Scientist: Which surface does this minibinder cover? The target is 5-formyltetrahydrofolate cyclo-ligase from Atopobiaceae, possibly a single domain of it, and the binder has 63 residues.

Target: MDTAALEKQRLREERLAAREALSEQERSVLDERITQKLLVTSEYSEATTVLTYVSVSSEVSTRMIIERALCDGKTVAVPRCLPGHRLEFVAITSLDQLVAAPFNLLEPPKDLSALAEVQMSNAICIVPALLVDTKGYRLGYGAGFYDRFLSTYSGKKICLAYQQNLSKTTLPHTEFDVAVDMVITESDVLACA

Starting binder: SDRFAGLTRAQIYYLLRELKSGARDALQEMDEDPGDGEKVAEYRARYEELMEQAEELRELLAQ

Modelled complex:
């Protein structure tokens, strides 16, 4: 494992521990603040489609975002993994449709079809990260799934992060990493440059 | 049996994501060259090992 890969692994371990140190009560307050900041953006208001991860563990919760987007009449689509580190997004009408087996990671049922590209023409994509910098580069545990998806995605890319997981220094990245357009924390809404 | 002792829930979810990615890759490798018996056997064994690890991790989450 080369030096850059070792540094990425070390950063992931450190920042996961830091995020895990937040209590459930603390995370609930921060998640609500992040959600409210997203909901008042023009990007959210103008989007007809919200592509979003389904949060697990200490990730910034997307539960309220999903529920509000459905209530606002938007198409909400969540990822299903495909071979080759690819994602497809499948519209849901309720979180209750999601299935967890065999990996205890929620996905839409196999019999639901993925969105066509034309259905994503006016979308925002909410992207998970463990760390994100002010230029929009991320570190996480997604094994490149989002970087691959985002390489051909033309809509807005929005990362949610707790303020403590916003890096003031540029994160290690390569030409294959895709920066997000915005980062939303409980404290700030940042346009990435 | 104890290979996952001491993991936090977040570490377990991290590993489950890695196992899912690897398992789906293994299935794709088998589908790409179905007549290559050695390759198919190799990736089937890998798939089965990853699924066994996933089962162990799921049991820890249920505790």
């Amino acid at each position: 494992m080369d030096t850059a890969a070792l540094e990425k692994q070390r950063l992931r371990e450190e920042r996961l521990a830091a995020r895990e140190a937040l209590s459930e009560q603390e995370r609930s307050v921060l998640d609500e603040r992040i959600t409210q900041k997203l909901l008042v953006t023009s990007e959210y208001s103008e989007a007809t489609t919200v592509l979003t991860y389904v949060s697990v563990s200490s990730e910034v919760s997307t539960r309220m975002i999903i529920e509000r987007a459905l209530c606002d009449g938007k198409t909400v689509a969540v990822p299903r993994c495909l071979p080759g580190h690819r994602l497809e997004f499948v519209a849901i009408t309720s979180l209750d449709q999601l299935v967890a087996a065999p990996f205890n990671l929620l996905e839409p049922p196999k019999d639901l079809s993925a969105l066509a590209e034309v259905q994503m023409s006016n979308a925002i994509c909410i992207v998970p990260a463990l760390l994100v910098d002010t230029k929009g580069y991320r570190l996480g545990y997604g094994a490149g799934f989002y970087d691959r998806f985002l390489s051909t995605y033309s809509g807005k890319k929005i990362c949610l992060a707790y303020q403590q997981n916003l890096s003031k220094t540029t994160l290690p990245h390569t030409e294959f990493d895709v920066a997000v357009d915005m980062v939303i924390t409980e404290s700030d809404v940042l346009a990435c440059a | 049996s104890d290979r996952f002792a001491g993991l936090t829930r977040a570490q377990i979810y991290y590993l489950l994501r890695e196992l899912k990615s690897g398992a789906r890759d293994a299935l794709q490798e088998m589908d790409e060259d179905p007549g290559d018996g050695e390759k198919v056997a190799e990736y089937r064994a890998r798939y089965e090992e990853l699924m066994e690890q996933a089962e162990e991790l799921r049991e820890l989450l249920a505790q």

Colleague: The modelled site is mostly loops, bordered by parts of helices and strands, and it mixes hydrophobic, polar and charged side chains. All structures and binding outcomes here are computed, and would need experiments to confirm them.

Scientist: The first step changes the binder's arginine 9 to isoleucine and alanine 10 to asparagine. What happens?

Colleague: The pair is predicted to bind worse. Both positions lie in the first helix, but neither design can be placed reliably on the target, so contacts offer no explanation. The starting design remains the parent, the best so far, on which the next step builds.

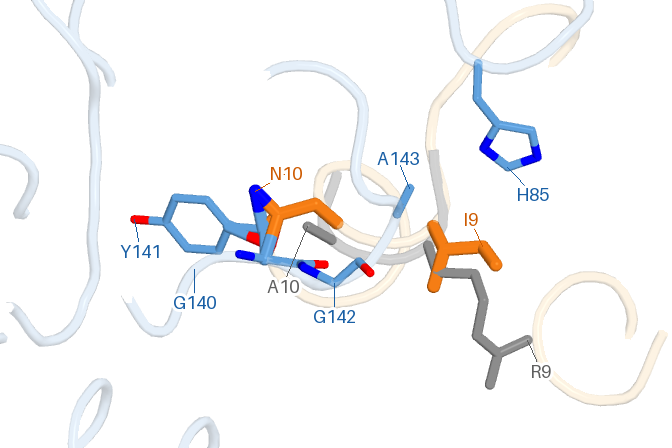
Arginine 9 to isoleucine and alanine 10 to asparagine, with the old binder overlaid on the new pose, old side chains gray, new ones orange, and target His85 and Gly140 through Ala143 blue. Throughout, dashed lines are the polar contacts of just the one model drawn; a bond that most other predictions lack is treated as absent in the text.

Scientist: What about alanine 10 to aspartate?

Colleague: That design is far more likely to bind, by the model, and becomes the parent. It now has a well-defined placement, with Asp10 forming a salt bridge to target Arg19 and hydrogen bonds to target Ser57, Ser58 and the Glu20 backbone. It also rests against target Leu16. A carboxylate suits this cluster of hydrogen-bond donors, apparently enough to outweigh the nearby negative charge of target Glu20.

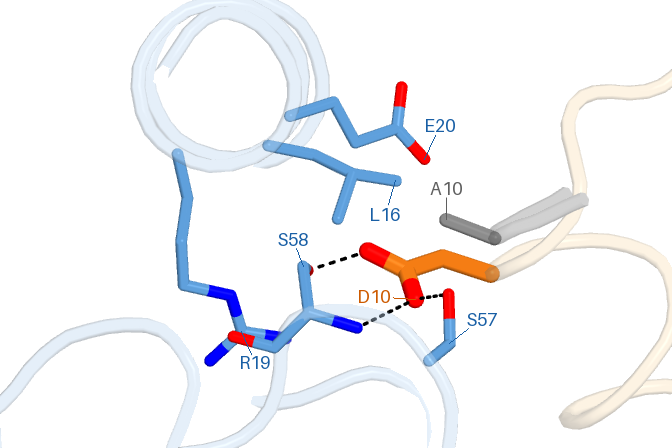
Alanine 10 to aspartate, with target Leu16, Arg19, Glu20, Ser57 and Ser58.

Scientist: And arginine 24 to leucine together with arginine 58 to lysine?

Colleague: This is predicted to bind better, and both carry forward. In the first helix, Leu24 gives up arginine's salt bridge to target Glu107 and hydrogen bond to the Cys81 backbone, and lies against target Cys81, Leu82 and Pro83. In the second, Lys58 keeps arginine's contacts with target Pro102, Phe103 and Asn104. Hydrophobic packing may explain the gain, though this step alone cannot separate the substitutions.

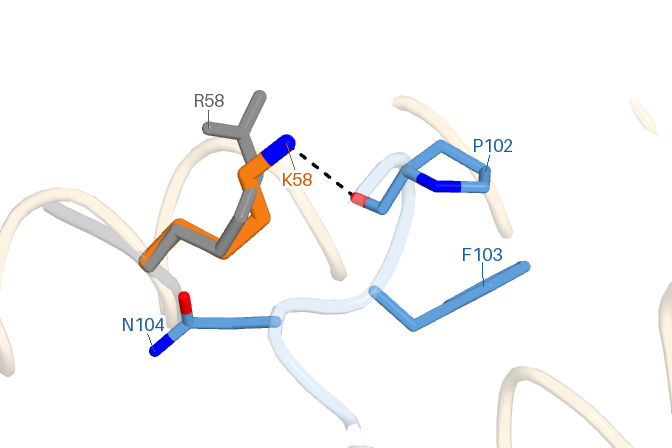
Arginine 58 to lysine, with target Pro102, Phe103 and Asn104.

Scientist: How does serine 21 to alanine fare?

Colleague: Predicted binding is about the same, so the parent stays. Ala21 loses serine's hydrogen bond to target His85 but touches both that residue and target Phe145, while binder Tyr13 gains a hydrogen bond to target Asn104. The serine hydroxyl seems dispensable.

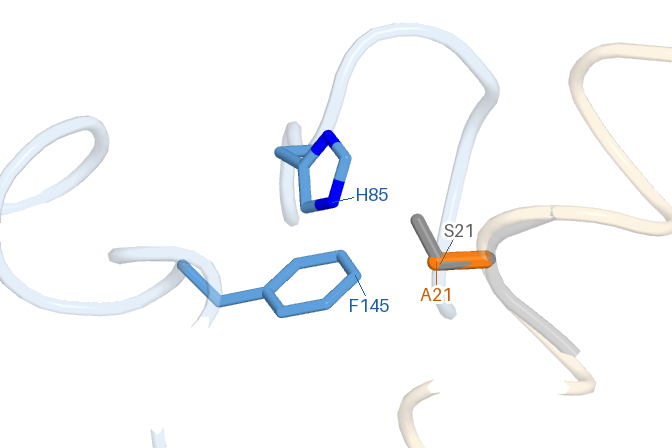
Serine 21 to alanine, beside target His85 and Phe145.

Scientist: What does leucine 24 to valine do?

Colleague: It leaves the design about as likely to bind, by the model, and leucine is retained. The shorter Val24 no longer reaches target Cys81 but still meets target Leu82 and Pro83, suggesting that a smaller branched hydrophobic group covers enough of this patch.

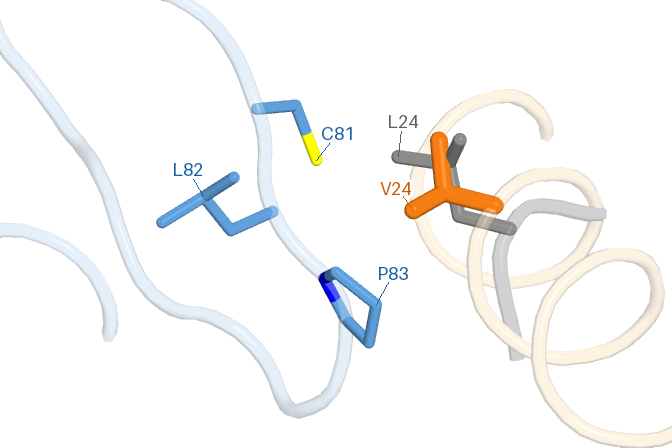
Leucine 24 to valine, with target Cys81, Leu82 and Pro83.

Scientist: And glutamate 18 to glutamine, in the first helix?

Colleague: The design is predicted to bind better, and Gln18 joins the parent. Glutamate has no lasting target contact, whereas glutamine hydrogen-bonds to the backbone of target Tyr141. An amide can donate a hydrogen bond where a charged carboxylate cannot, which may be the reason. Elsewhere, binder Asp10 switches its salt bridge from target Arg19 to Arg15, and binder Thr8 shifts from target Glu20 to Leu16 and Ala17.

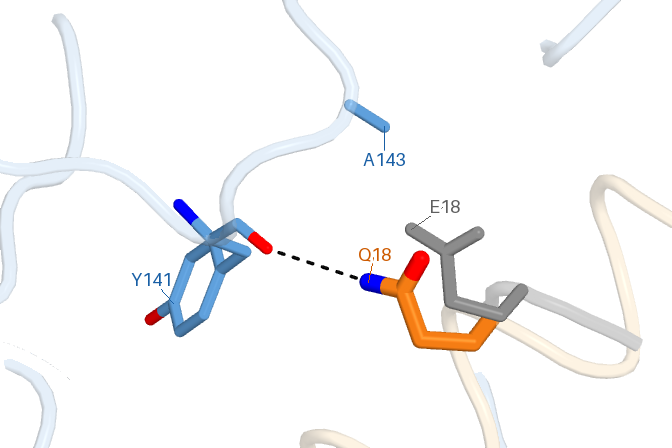
Glutamate 18 to glutamine, near target Tyr141 and Ala143.

Scientist: What comes of glutamine 11 to valine with glutamate 55 to isoleucine?

Colleague: Together they make binding less likely, by the model, and neither is kept. Gln11, in the first helix, lies against target Leu16 and Ala17, while valine only grazes that leucine. In the second helix, Ile55 loses glutamate's faint contact with target Pro102. Binder Thr8 and Asp10 also lose their newly gained contacts. Either substitution could be responsible.

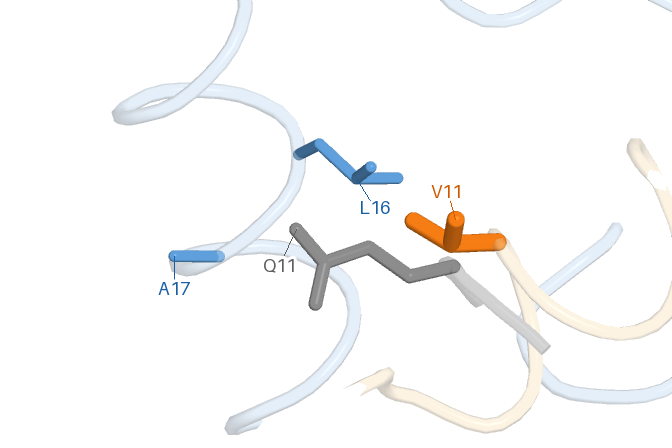
Glutamine 11 to valine, with target Leu16 and Ala17.

Scientist: How about tyrosine 13 to threonine with glutamate 55 to tyrosine?

Colleague: That combination is predicted to bind far worse and is dropped. Binder Tyr13 lies against target Val56, Ser57 and Leu105 and hydrogen-bonds to target Asn104. Threonine offers only a hydrogen bond to target Ser57, and Tyr55 finds no stable partner. Losing a ring that spans two target loops is a plausible cause, although the substitutions are not separated.

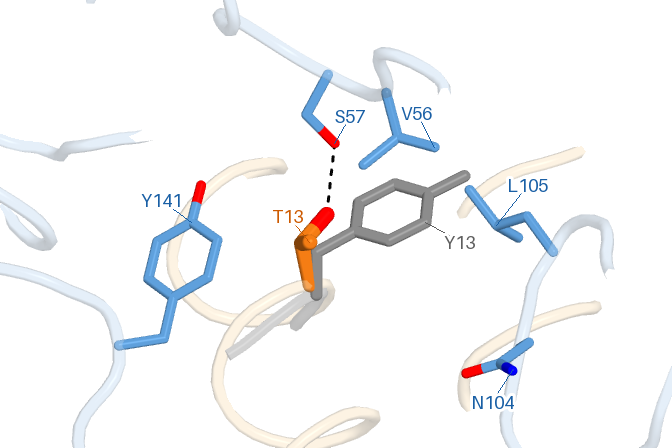
Tyrosine 13 to threonine, among target Val56, Ser57, Asn104, Leu105 and Tyr141.

Scientist: What happens on changing lysine 58 to arginine?

Colleague: It is predicted to bind about equally well, and lysine stays. Either long, positive side chain hydrogen-bonds to the backbone of target Pro102 and rests on target Pro102 and Phe103, though arginine here misses target Asn104. This reversal suggests that Leu24 supplies the gain in the earlier paired step.

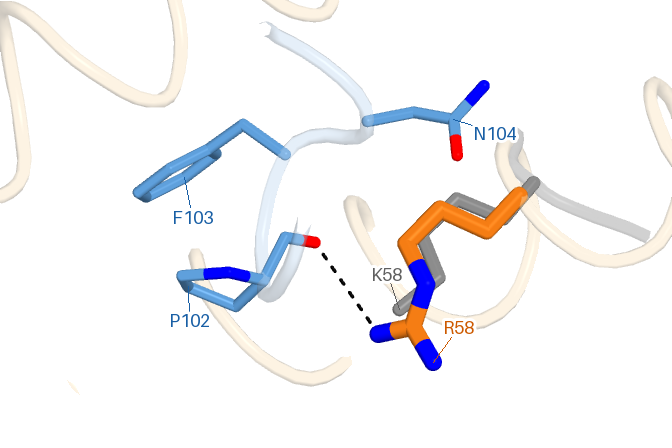
Lysine 58 to arginine, beside target Pro102, Phe103 and Asn104.

Scientist: And leucine 24 to serine?

Colleague: By the model, this is far less likely to bind, so the parent stands. Ser24 touches target Pro83 but loses target Cys81 and Leu82. Since valine is tolerated, serine is probably too small and polar for this hydrophobic patch. The contacts of binder Thr8 and Asp10 also rearrange.

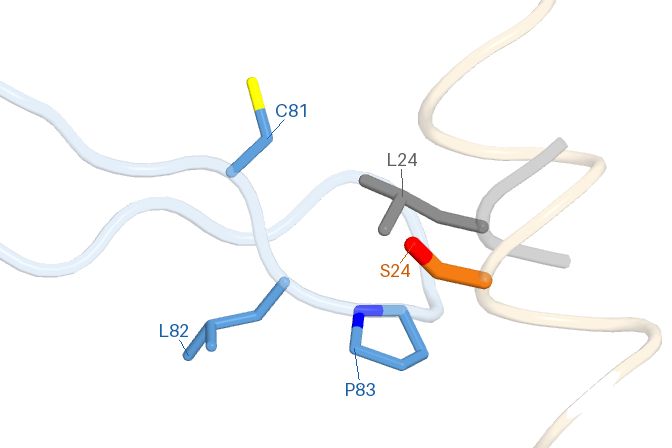
Leucine 24 to serine, with target Cys81, Leu82 and Pro83.

Scientist: What about glutamine 11 to isoleucine?

Colleague: The variant is predicted to bind worse and is set aside. Ile11 loses glutamine's hold on target Leu16 and Ala17. Binder Thr8 loses those same partners, and binder Asp10 its salt bridge to target Arg15, as in the step containing Val11. Both replacements branch close to the backbone, which may fit here less well than a flexible glutamine.

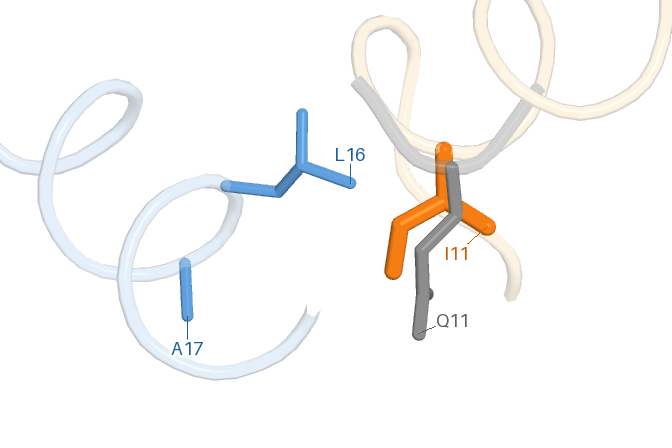
Glutamine 11 to isoleucine, beside target Leu16 and Ala17.

Scientist: How does threonine 8 to phenylalanine turn out?

Colleague: It is less likely to bind, by the model, so threonine remains. From its loop, Thr8 hydrogen-bonds to the backbone of target Leu16 and touches target Ala17. Phenylalanine spreads across target Leu16, Ala17 and Glu20 but lacks that bond, and binder Gln11 and Tyr14 lose contact with target Ala17 and Arg12, respectively. The added bulk apparently cannot repay those losses.

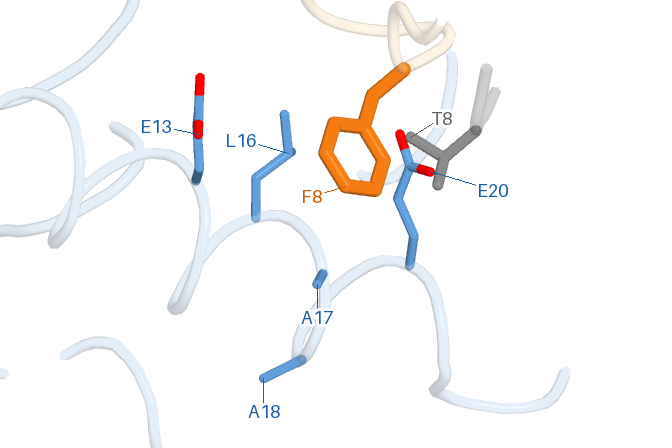
Threonine 8 to phenylalanine, with target Glu13, Leu16, Ala17, Ala18 and Glu20.

Scientist: And leucine 24 to phenylalanine?

Colleague: This one is predicted to bind worse, and leucine stays. The ring meets the same target residues, Cys81, Leu82 and Pro83, so its own contacts do not explain the decline. However, binder Lys20, a helical turn away, loses its packing against target Leu105 and Glu107. The larger ring may disturb that neighboring fit.

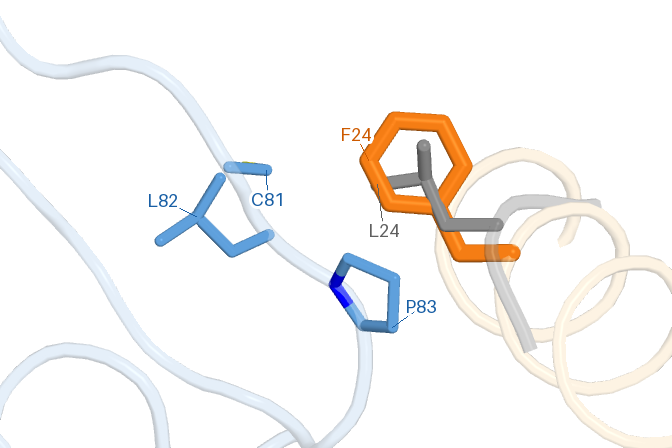
Leucine 24 to phenylalanine, with target Cys81, Leu82 and Pro83.

Scientist: What do lysine 20 to glutamine and glutamine 28 to aspartate do together?

Colleague: Predicted binding hardly changes, and neither carries forward. Gln20 keeps lysine's packing against target Cys81, Phe103 and Leu105, with a hydrogen bond replacing the salt bridge to target Glu107. Farther along the first helix, Asp28 touches target Pro83 as glutamine does. In this combination, a positive charge at binder position 20 appears unnecessary.

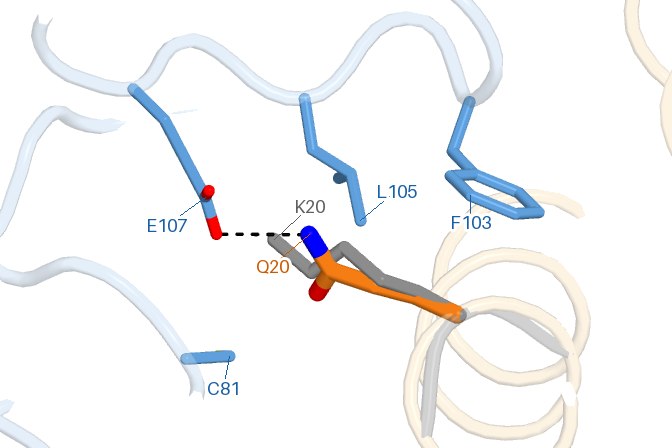
Lysine 20 to glutamine, among target Cys81, Phe103, Leu105 and Glu107.

Scientist: What about changing the binder's own leucine 16 to valine?

Colleague: That is predicted to bind far worse, and the parent is kept. Binder Leu16 reaches from the first helix to target Phe103, whereas valine makes no sustained target contact. Binder Thr8 shifts too, and Asp10 loses its salt bridge to target Arg15. Valine's shorter reach and lower preference for helices could both contribute.

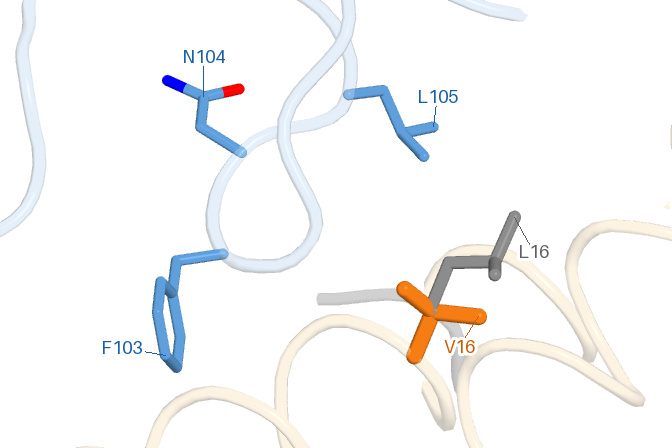
Leucine 16 to valine, near target Phe103, Asn104 and Leu105.

Scientist: And glutamine 28 to aspartate on its own?

Colleague: The design is about as likely to bind as the parent, by the model, so glutamine stays. Both side chains rest against target Pro83, a contact that seems to tolerate a shorter, charged group.

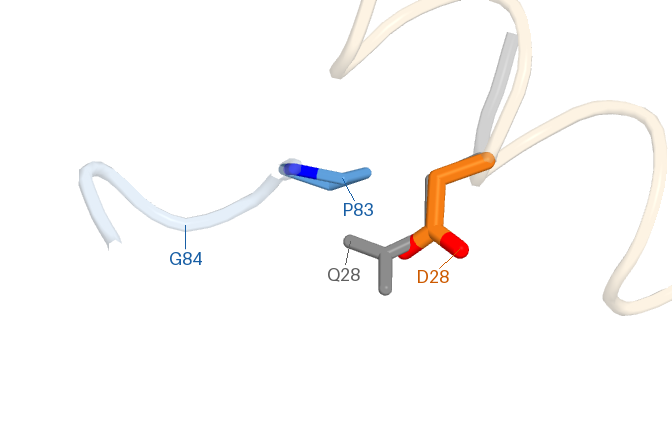
Glutamine 28 to aspartate, with target Pro83 and Gly84.

Scientist: How does glutamate 55 to alanine fare?

Colleague: It is predicted to bind much as before and is not adopted. Only a glancing contact with target Pro102 disappears, so glutamate seems to add little. That points toward binder positions 11 and 13 in the earlier paired losses, although alanine cannot show whether a bulky isoleucine or tyrosine is harmless here.

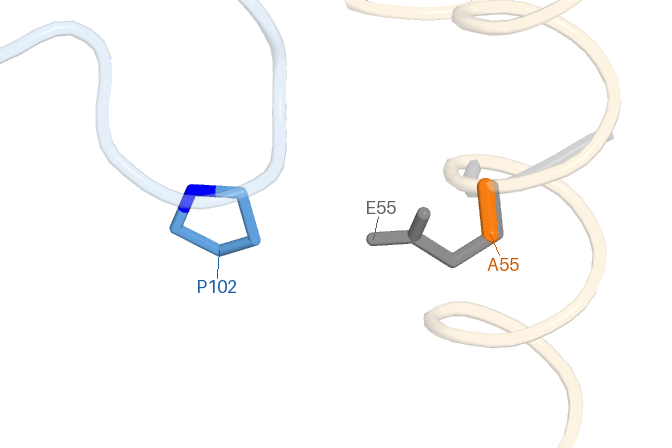
Glutamate 55 to alanine, near target Pro102.

Scientist: What about glutamine 28 to methionine?

Colleague: Binding is about equally likely, by the model, and the parent stays. Methionine touches target Pro83 just as glutamine does, while binder Lys20 loses its packing against target Glu107. A more hydrophobic side chain finds no additional partner here.

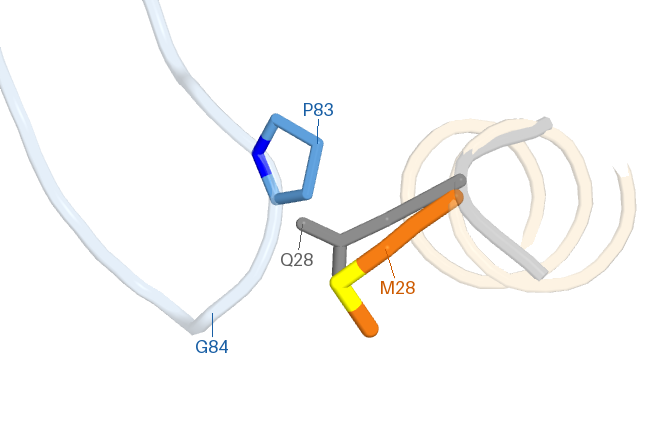
Glutamine 28 to methionine, beside target Pro83 and Gly84.

Scientist: Which design ranks best overall?

Colleague: The one combining alanine 10 to aspartate, glutamate 18 to glutamine, arginine 24 to leucine and arginine 58 to lysine. It is predicted to bind far better than the start, with a confidently modelled interface.

Its sequence is: SDRFAGLTRDQIYYLLRQLKSGALDALQEMDEDPGDGEKVAEYRARYEELMEQAEELKELLAQ

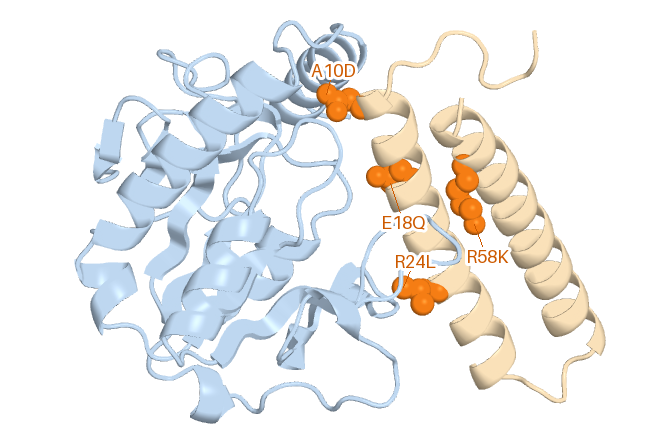
The whole final complex, with the target pale blue, the binder pale orange and side chains that differ from the start as orange spheres.

Scientist: So what does this target want from a binder?

Colleague: The predictions favor a first helix that combines polar anchors with closely fitted hydrophobic groups. The anchors are aspartate at binder position 10, facing target Arg15, Ser57 and Ser58, and glutamine at 18, facing the backbone of target Tyr141. Nearby, binder Thr8 is preferred to phenylalanine and Gln11 to isoleucine.

For packing, they favor leucine at binder position 16 against target Phe103, and leucine or valine at 24 against target Leu82 and Pro83. Valine at 16 and serine at 24 carry large predicted costs, and phenylalanine at 24 a smaller one. Binder Tyr13 also looks worth keeping, though that evidence comes from a paired substitution.

The second helix covers target Pro102 through Asn104, with lysine or arginine serving at binder position 58. Binder positions 20, 21, 28 and 55 tolerate certain replacements without a predicted gain. Overall, the predictions favor preserving the polar anchors and matching each hydrophobic side chain to its patch, avoiding both lost reach and excess bulk.